# Mutating a nanobody against a NIPSNAP family protein

## The target and its site

The target was a NIPSNAP family protein from the Terrabacteria group, and the sequence used may be only one domain of it. The binder was a nanobody, a single antibody domain that makes contact mainly through three loops, CDR1 to CDR3. Both chains are numbered sequentially from the first residue shown.

Target: MVYLVDSILVDPADASRYLELLETIYVPGAAKRGLTLVACWHTPEDLGEDVTVTAIWSFSDFAEWNEIRRKAVLDPAWHEWVEQATPLRKGGTRRFYYPASFSPLR

Starting binder: QVQLQQSGGGLVQAGGSLRLSCAASGRTSSIYYMGWFRQAPGKEREFVGGIIWSSGETTYADSVRGRFTISRDDAKATVYLQMNSLKPEDTAVYYCATPLQPSLLSSPNVKYIWGQGTQVTVSS

Computed backbone of the complex, before any changes:
């Protein structure tokens, strides 16, 4: 099992809109492509700093990742997501992880 | 790095055809995917269609499906957008683009390298 962690920075004023786009466009599309949502969290909006939205995904191996990537670029809904979400993002990262042997999720 | 140079475009009557070109230079062997986008005045940029370089697989927005065709010439590192049965609502600046880091494709954090844009105007 491979895990994929997105960590995205948005203005507090944009956090609700970004989460709405995730829920309505990205999450359904990701599920269709084989990318399993494990968790999605965000930092509190009222701390006087940018909100971090963290989404955790899983898939079986990197052969599956190549197929997920292929399906995304062939899916017009993924391109719609990119166009709507990009103006809201101030930054972010996406990283692959392997679970440690003691992790509850393996 | 990759640079994208566009050509083609112009004014055409409704029902007519145009072919746009997007020529890549630099590290063209790193290209995984080329997309076409358009932006009409006062509107948000929208996806038109795209092609996976190695397989030739294409996808299209519903608004252009059946009228537009994307192809590539691998030897020239060039992608074409053939636009048939053009309508006034196809009037826009058209852009080609390729992901800066293809391994992060499908990422919420994808960045593109953009061509300079080509005006297409369809008169009624």
């Amino acid at each position: 099992m491979v895990y994929l962690v997105d960590s995205i920075l948005v203005d507090p004023a944009d956090a609700s809109r970004y989460l709405e786009l995730l829920e309505t466009i990205y999450v359904p599309g990701a599920a269709k492509r084989g990318l399993t949502l494990v968790a999605c969290w965000h930092t509190p909006e009222d701390l006087g700093e940018d909100v971090t939205v963290t989404a955790i995904w899983s898939f079986s191996d990197f052969a599956e990742w190549n197929e997920i990537r292929r399906k995304a670029v062939l899916d017009p809904a993924w391109h719609e997501w990119v166009e709507q979400a990009t103006p809201l993002r101030k930054g972010g990262t996406r990283r692959f992880y392997y679970p440690a042997s003691f992790s509850p999720l393996r | 790095q990759v640079q994208l140079q566009q050509s083609g475009g112009g004014l055409v009557q409704a029902g007519g055809s145009l072919r746009l070109s997007c020529a890549a230079s630099g590290r063209t062997s790193s290209i995984y995917y080329m997309g076409w986008f358009r932006q009409a005045p006062g509107k948000e940029r929208e996806f038109v269609g795209g092609i996976i370089w190695s397989s030739g697989e294409t996808t299209y927005a519903d608004s252009v499906r059946g009228r537009f065709t994307i192809s590539r010439d691998d030897a020239k590192a060039t992608v074409y957008l053939q636009m048939n049965s053009l309508k006034p609502e196809d009037t826009a600046v058209y852009y080609c683009a390729t992901p800066l880091q293809p391994s992060l494709l499908s990422s919420p954090n994808v960045k593109y390298i953009w061509g300079q844009g080509t005006q297409v105007t369809v008169s009624s």

Nothing here was measured in a laboratory: the structures were computed, and each effect was called from how a structure prediction model scored the interface.

The site joined a helical surface to neighboring strands. The target's helices offered Arg69, Arg70, Val73, Leu74, Trp78, His79 and Glu83, a mix of positive charge, greasy patches and aromatic rings. Its strands added Ile8 and Arg94. In the starting model, CDR2 lay over Arg70 and Leu74, CDR3 ran from Arg69 to the strands, and the binder's framework Arg45 formed a salt bridge with the target's Glu83. Each mutant below was compared with the reference, meaning the best design up to that point.

## CDR1 and the flanks of CDR3

The first mutant carried valine in place of Tyr32 and arginine in place of Ser103. Tyr32, in CDR1, had packed against the target's Arg69; Ser103, in CDR3, only grazed Trp65 and Arg69. Here's what the pair did to this binder, by prediction: it lowered affinity. Neither new side chain kept a steady contact. Arginine near the target's Arg69 probably brought like charges together. The reference stood.

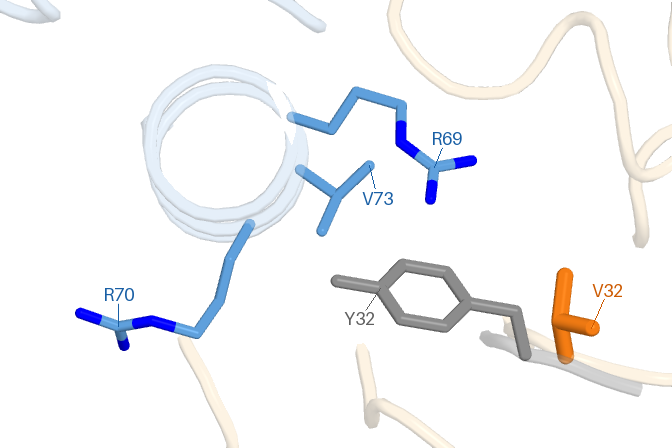
Valine in place of Tyr32, near the target's Arg69, Arg70 and Val73, with the old side chain gray, the new one orange and the target blue. These views use one predicted model apiece and draw its polar contacts as dashes; the text goes by what most predictions agree on, which may be fewer bonds.

Next came isoleucine in place of Val110 and phenylalanine in place of Tyr112, both late in CDR3. Val110 had packed on the target's Trp78 and Val82, while Tyr112 sat loosely near Trp78, His79 and Val82. What the pair produced, where the target is concerned, was binding predicted to be about unaltered. Ile110 kept Trp78 but not Val82, and Phe112 still made only light contact. Swapping one nonpolar side chain for another likely changed little at 110. The reference was kept.

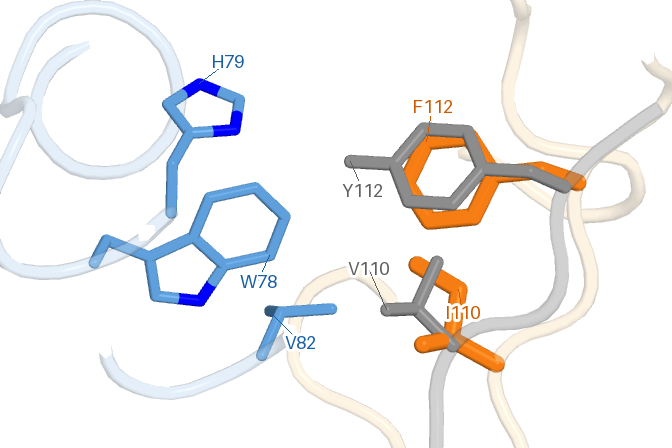
Isoleucine in place of Val110 and phenylalanine in place of Tyr112, near the target's Trp78, His79 and Val82.

## CDR2 and the middle of CDR3

This mutant combined phenylalanine in place of Thr59 with valine in place of Ser106. The side chain of Thr59, in CDR2, had hydrogen-bonded to the backbone of the target's Leu74. Ser106, in CDR3, had bonded to Arg94 through its side chain and to Tyr26, Trp78 and Arg94 through its backbone. Under this double mutation, binding was predicted to be far worse. The model could not place the mutant reliably, so no new contacts can be read. Both replacements gave up a polar side chain that had been hydrogen-bonding, which may have contributed. The reference was unchanged.

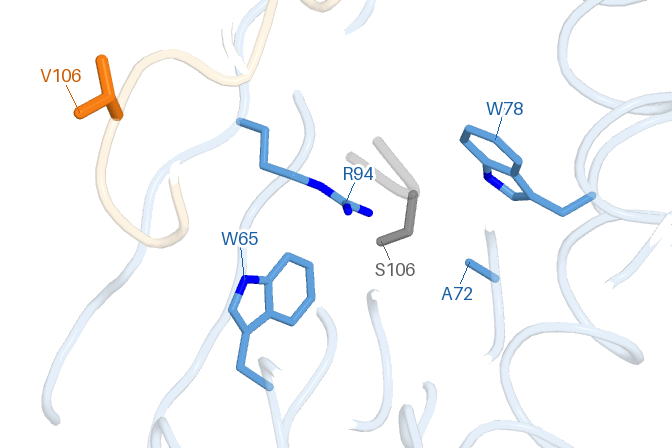
Valine in place of Ser106, laid onto the reference's pose, near the target's Trp65, Ala72, Trp78 and Arg94.

A triple mutant followed: isoleucine in place of Tyr32, glutamate in place of Ser103 and isoleucine in place of Leu105. Tyr32 had packed on the target's Arg69, Ser103 had grazed it, and Leu105 had packed on Arg69, Val73 and Trp78. Relative to the reference, the computed interaction was much weaker. With no trustworthy placement, the three effects cannot be separated, though losing the aromatic ring at 32 may have hurt. None was carried forward.

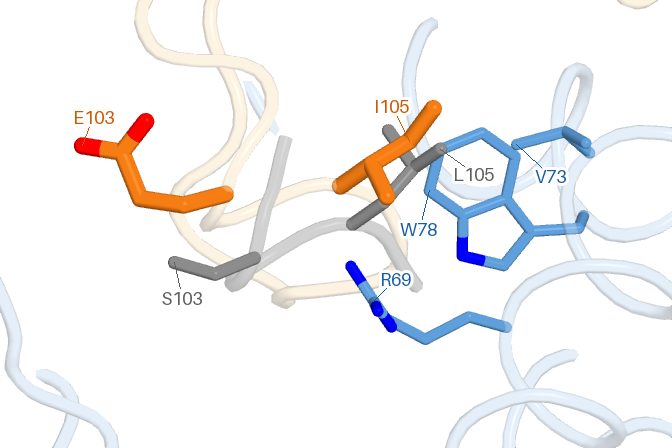
Isoleucine in place of Leu105 and glutamate in place of Ser103, near the target's Arg69, Val73 and Trp78.

Valine in place of Ile52 was then paired with serine in place of Leu105. Ile52, in CDR2, had packed on the target's Arg70, Val73 and Leu74; Leu105 had covered Arg69, Val73 and Trp78. Here's what these mutations did, as modelled: they lowered affinity. Val52 held only Leu74, and Ser105 merely skimmed Arg94. Smaller side chains, one of them polar, probably left greasy surface uncovered. The reference stood.

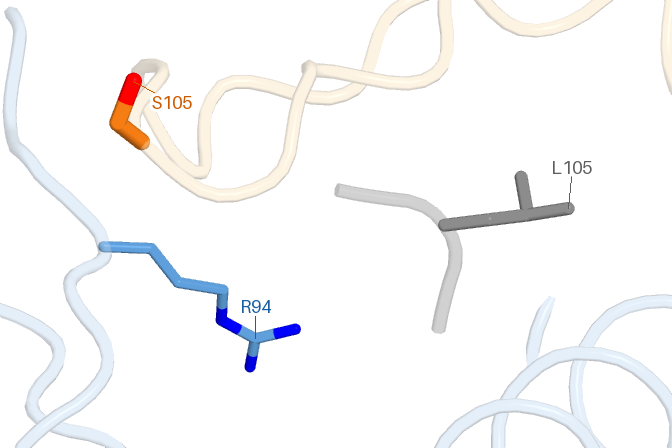
Serine in place of Leu105, with the old binder laid onto the new pose, near the target's Arg94.

The next mutant had tryptophan in place of Ile52 and leucine in place of Glu57. Besides the Ile52 packing just described, this removed Glu57, whose side chain had formed a salt bridge with the target's Arg70 and packed on Leu74. What the pair produced, where the target is concerned, was much weaker predicted binding. No dependable arrangement emerged. Leucine carries no charge to pair with Arg70, a likely part of the loss, but the bulk of Trp52 may also have mattered. Neither mutation was kept.

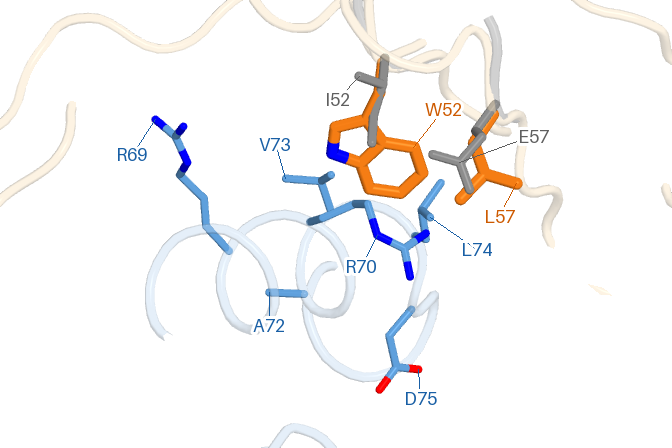
Tryptophan in place of Ile52 and leucine in place of Glu57, laid onto the reference's pose, near the target's Arg69, Arg70, Ala72, Val73, Leu74 and Asp75.

Attention returned to the end of CDR3 with tryptophan in place of Val110 and glycine in place of Tyr112. As before, Val110 had packed on the target's Trp78 and Val82, and Tyr112 had made light contact nearby. Under this pair, predicted binding was roughly unaffected. The pose shifted: Trp110 packed on the target's Arg89, Gly112 touched nothing steadily, and Leu105 lost its hold on Arg69 and Val73. Gains and losses may have offset each other, but the contacts do not settle it. The reference remained.

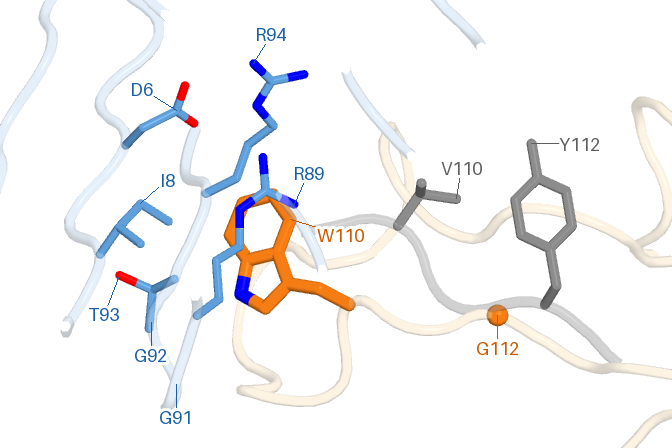
Tryptophan in place of Val110 and glycine in place of Tyr112, near the target's Asp6, Ile8, Arg89, Gly91, Gly92, Thr93 and Arg94.

Three mutations came next: phenylalanine in place of Ile52, isoleucine in place of Thr58 and tyrosine in place of Ser107. Ile52 had packed on the target's Arg70, Val73 and Leu74, Thr58 had brushed Leu74, and Ser107 had packed on Arg94. Relative to the reference, the predicted interaction was much weaker. The model settled on no reliable pose. All three replacements were larger, so crowding is possible, but no single one can be blamed. The reference stood.

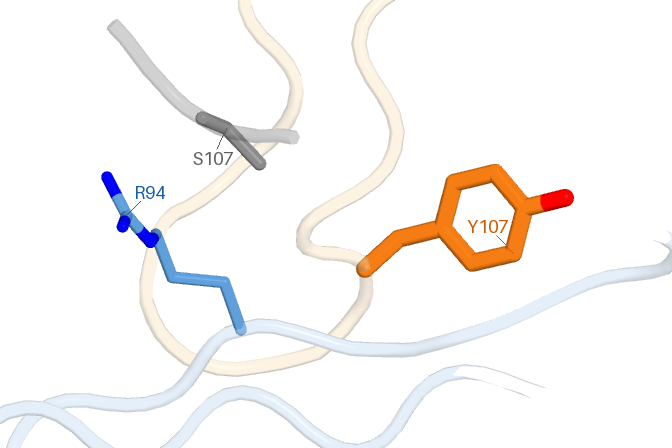
Tyrosine in place of Ser107, laid onto the reference's pose, near the target's Arg94.

Another triple mutant put isoleucine in place of Tyr32, leucine in place of Ser103 and methionine in place of Tyr112. The old residues had, in turn, packed on the target's Arg69, grazed Trp65 and Arg69, and lightly touched Trp78, His79 and Val82. Here's what the trio did to this binder: it lowered predicted affinity by a large margin. Again the placement was unreliable. Two aromatic rings were lost at once, a plausible but unproven cause. Nothing was carried forward.

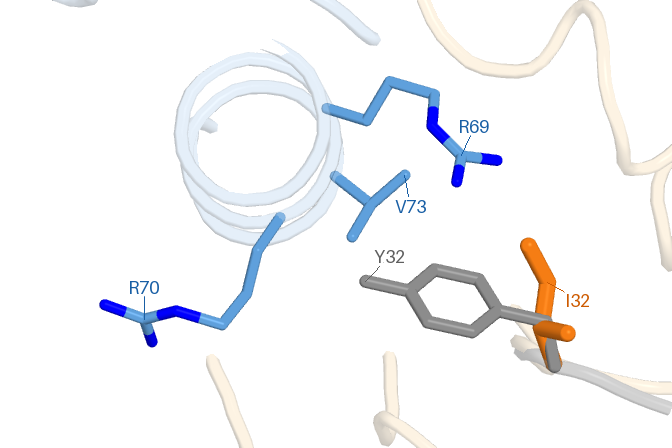
Isoleucine in place of Tyr32, near the target's Arg69, Arg70 and Val73.

## Position 33 and the start of CDR3

This mutant had phenylalanine in place of Tyr33 and glutamate in place of Ser103. Tyr33, in CDR1, had packed on the target's Val73 and His79 and hydrogen-bonded to His79; Ser103 had only grazed Trp65 and Arg69. What the pair produced, where the target is concerned, was tighter predicted binding, and it became the new reference. Phe33 kept the packing and lost the hydrogen bond, while Glu103 still only grazed the same two residues. The listed contacts do not explain the gain, although a negative charge near Arg69 is a reasonable fit.

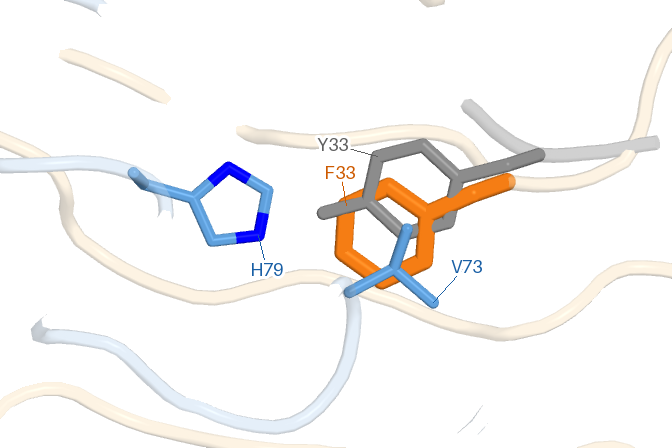
Phenylalanine in place of Tyr33, near the target's Val73 and His79.

From there, isoleucine went in place of Pro99 and valine in place of Leu104, both in CDR3. Pro99 had made no steady contact; Leu104 had packed on the target's Arg94. Under this pair, binding was predicted to be better, and both mutations joined the reference. Ile99 now packed on the target's Trp78, whereas Val104 touched nothing steadily. The new nonpolar contact at 99 may have helped, though Leu105 lost its own packing on Trp78.

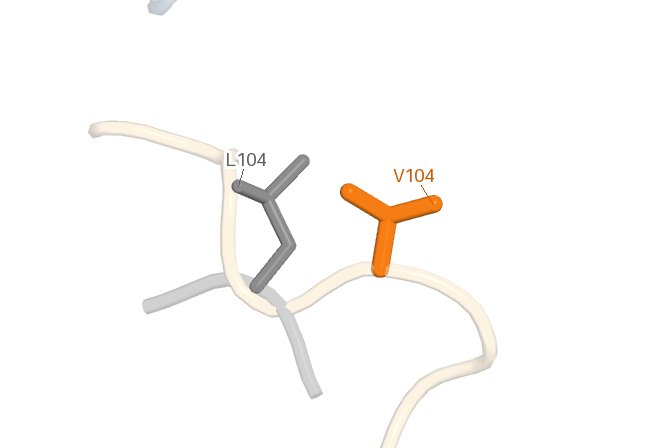
Valine in place of Leu104, with the old binder laid onto the new pose and no target residue close enough to be drawn.

## The CDR2 rim and the far side of CDR3

Methionine in place of Thr59 was joined to aspartate in place of Pro108. Thr59 still bonded to the backbone of the target's Leu74, and Pro108, in CDR3, packed on Ile8, Gly92, Thr93 and Arg94 and made a backbone hydrogen bond to Arg89. Relative to the reference, the interaction was computed to be weaker. Met59 packed on Leu74 and Pro76 without the hydrogen bond, and Asp108 barely reached Arg94. The charged, polar side chain probably replaced proline's nonpolar packing poorly. The reference was kept.

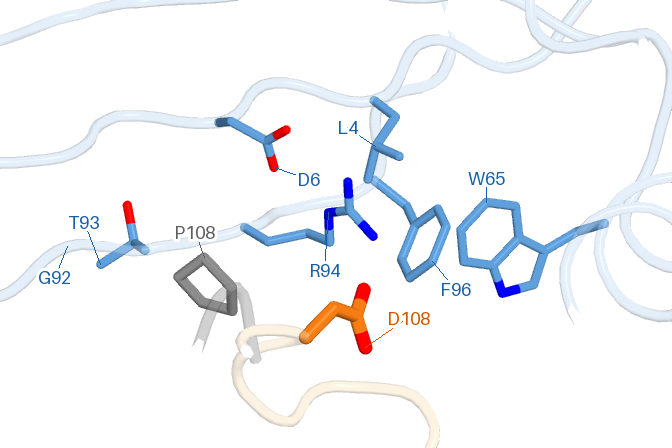
Aspartate in place of Pro108, near the target's Leu4, Asp6, Trp65, Gly92, Thr93, Arg94 and Phe96.

The next mutant had leucine in place of Tyr32 and aspartate in place of Glu57. In the current reference Tyr32 packed on the target's Val73, and Glu57 held its salt bridge with Arg70 while packing on Leu74. Here's what the two did to this binder, by prediction: they lowered affinity. Asp57 retained both contacts, but Leu32 had no steady one. Loss of the aromatic side chain at 32 is therefore the likelier cause, not a proven one. The reference stood.

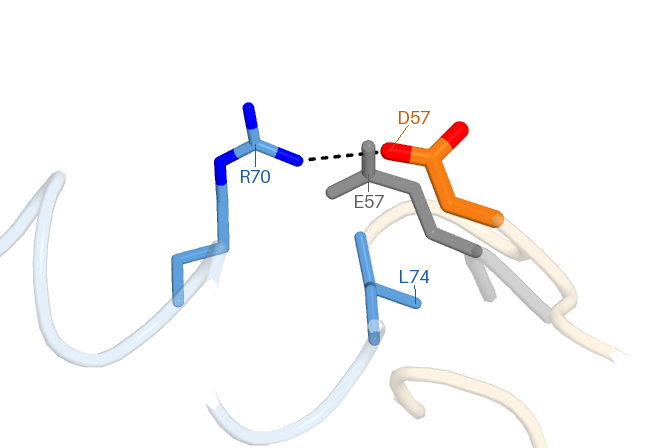
Aspartate in place of Glu57, near the target's Arg70 and Leu74.

Three neighboring CDR3 positions then changed: methionine in place of Leu105, tyrosine in place of Ser106 and isoleucine in place of Asn109. Leu105 had packed on the target's Arg69, Ser106 had grazed Arg94, and Asn109 had lightly touched Arg89, Gly91 and Gly92. What the trio produced, where the target is concerned, was tighter predicted binding, and all three entered the reference. Met105 kept Arg69 and gained a backbone hydrogen bond to Trp65, Tyr106 packed on Phe96, and Ile109 packed on Arg89 and Gly91. The aromatic pairing at Phe96 may have contributed, but the shares cannot be divided.

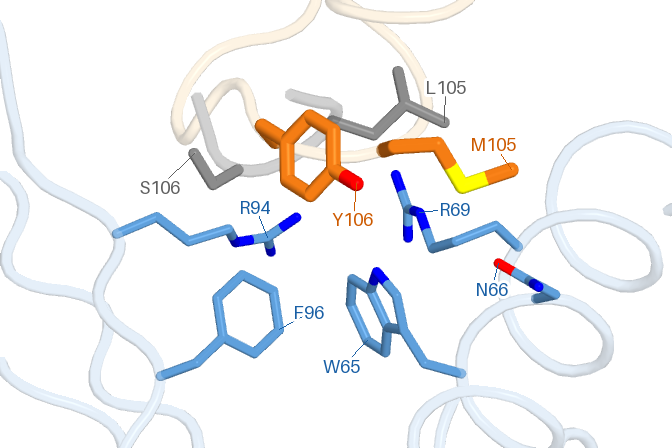
Methionine in place of Leu105 and tyrosine in place of Ser106, near the target's Trp65, Asn66, Arg69, Arg94 and Phe96.

Phenylalanine in place of Thr59 was tried again, now with valine in place of Tyr106. Thr59 hydrogen-bonded to the backbone of the target's Leu74 and packed on that residue; Tyr106 packed on Phe96. Under this pair, predicted binding was far worse. Phe59 packed on Leu74 and Pro76 but could not replace the side-chain hydrogen bond, and Val106 only skimmed Arg94 and Phe96. Those two losses probably outweighed the added packing. The reference stood.

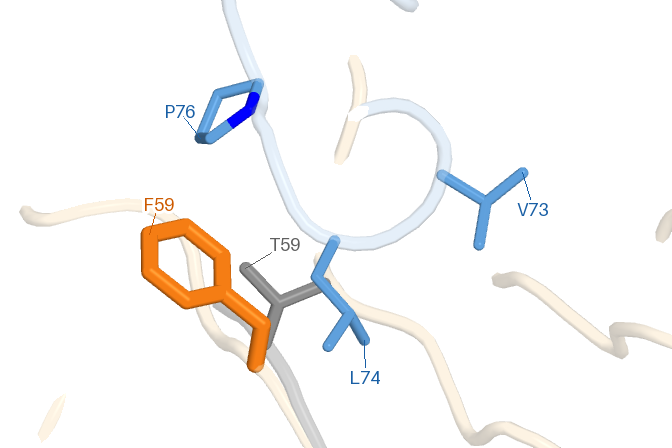
Phenylalanine in place of Thr59, near the target's Val73, Leu74 and Pro76.

The last mutant placed arginine at Phe33, asparagine at Pro108 and arginine at Ile109. Phe33 had packed on the target's Val73 and His79, Pro108 on Gly92, Thr93 and Arg94, and Ile109 on Arg89 and Gly91. Relative to the reference, the modelled interaction was much weaker, with no dependable pose. Arginine at 109 would have faced the target's Arg89, so repulsion between like charges is one plausible reason. None of the three was kept.

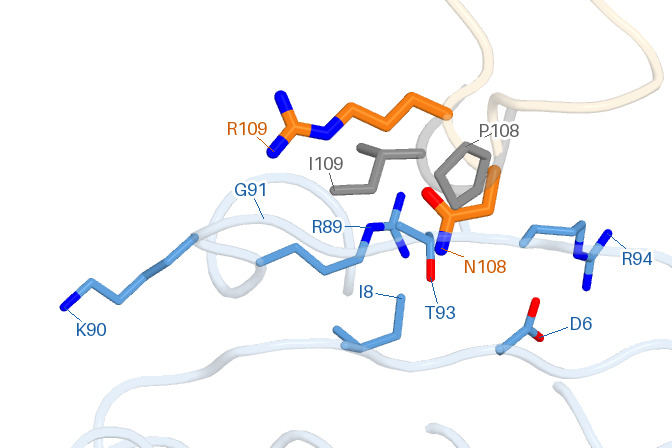
Asparagine in place of Pro108 and arginine in place of Ile109, near the target's Asp6, Ile8, Arg89, Lys90, Gly91, Thr93 and Arg94.

The best design was therefore the reference that came out of the methionine, tyrosine and isoleucine mutant. It carried Phe33, Ile99, Glu103, Val104, Met105, Tyr106 and Ile109, and was predicted to bind far better than the starting binder.

Final binder: QVQLQQSGGGLVQAGGSLRLSCAASGRTSSIYFMGWFRQAPGKEREFVGGIIWSSGETTYADSVRGRFTISRDDAKATVYLQMNSLKPEDTAVYYCATILQPEVMYSPIVKYIWGQGTQVTVSS

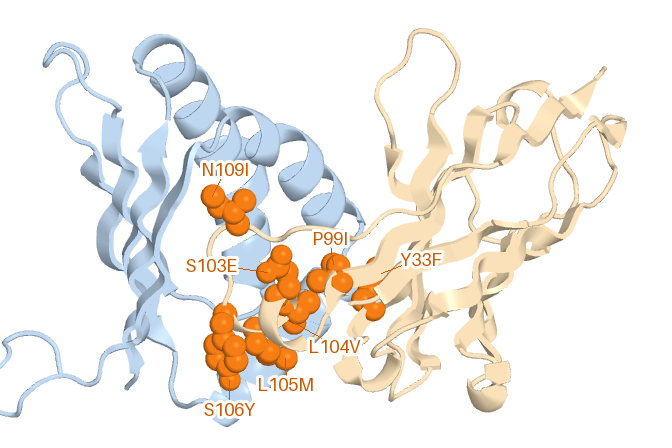
The whole final complex, with the target pale blue, the binder pale orange and the side chains that differ from the start shown as orange spheres.

## What this target wants from a binder

The predictions favor a nonpolar, partly aromatic surface over the target's helices, anchored by a few polar contacts. At 32, keep tyrosine: valine, isoleucine and leucine all accompanied losses, though always beside other changes. At 33, phenylalanine suits Val73 and His79, while arginine appeared only in a failed combination.

In CDR2, keep Ile52, Thr59 and Glu57. Smaller or bulkier side chains at 52 never helped, and phenylalanine or methionine at 59 gave up the hydrogen bond to Leu74. Glu57 answers the positive charge of Arg70; aspartate kept that salt bridge, so its own cost is unclear.

In CDR3, the favored set is isoleucine at 99 for Trp78, methionine at 105 for Arg69, tyrosine at 106 for Phe96, proline at 108 along the strands and isoleucine at 109 for Arg89 and Gly91. These arrived or were tested in groups, so their separate worth is uncertain. Glutamate at 103 is similarly unresolved, having appeared in both a weaker and a stronger mutant. Positions 110 and 112 look more tolerant, since two paired changes there left the prediction about level.

Avoid adding positive charge near the target's Arg69 and Arg89, and avoid trading the nonpolar contacts at 105 and 108 for small or polar side chains. Testing the grouped mutations singly would show which of them matter.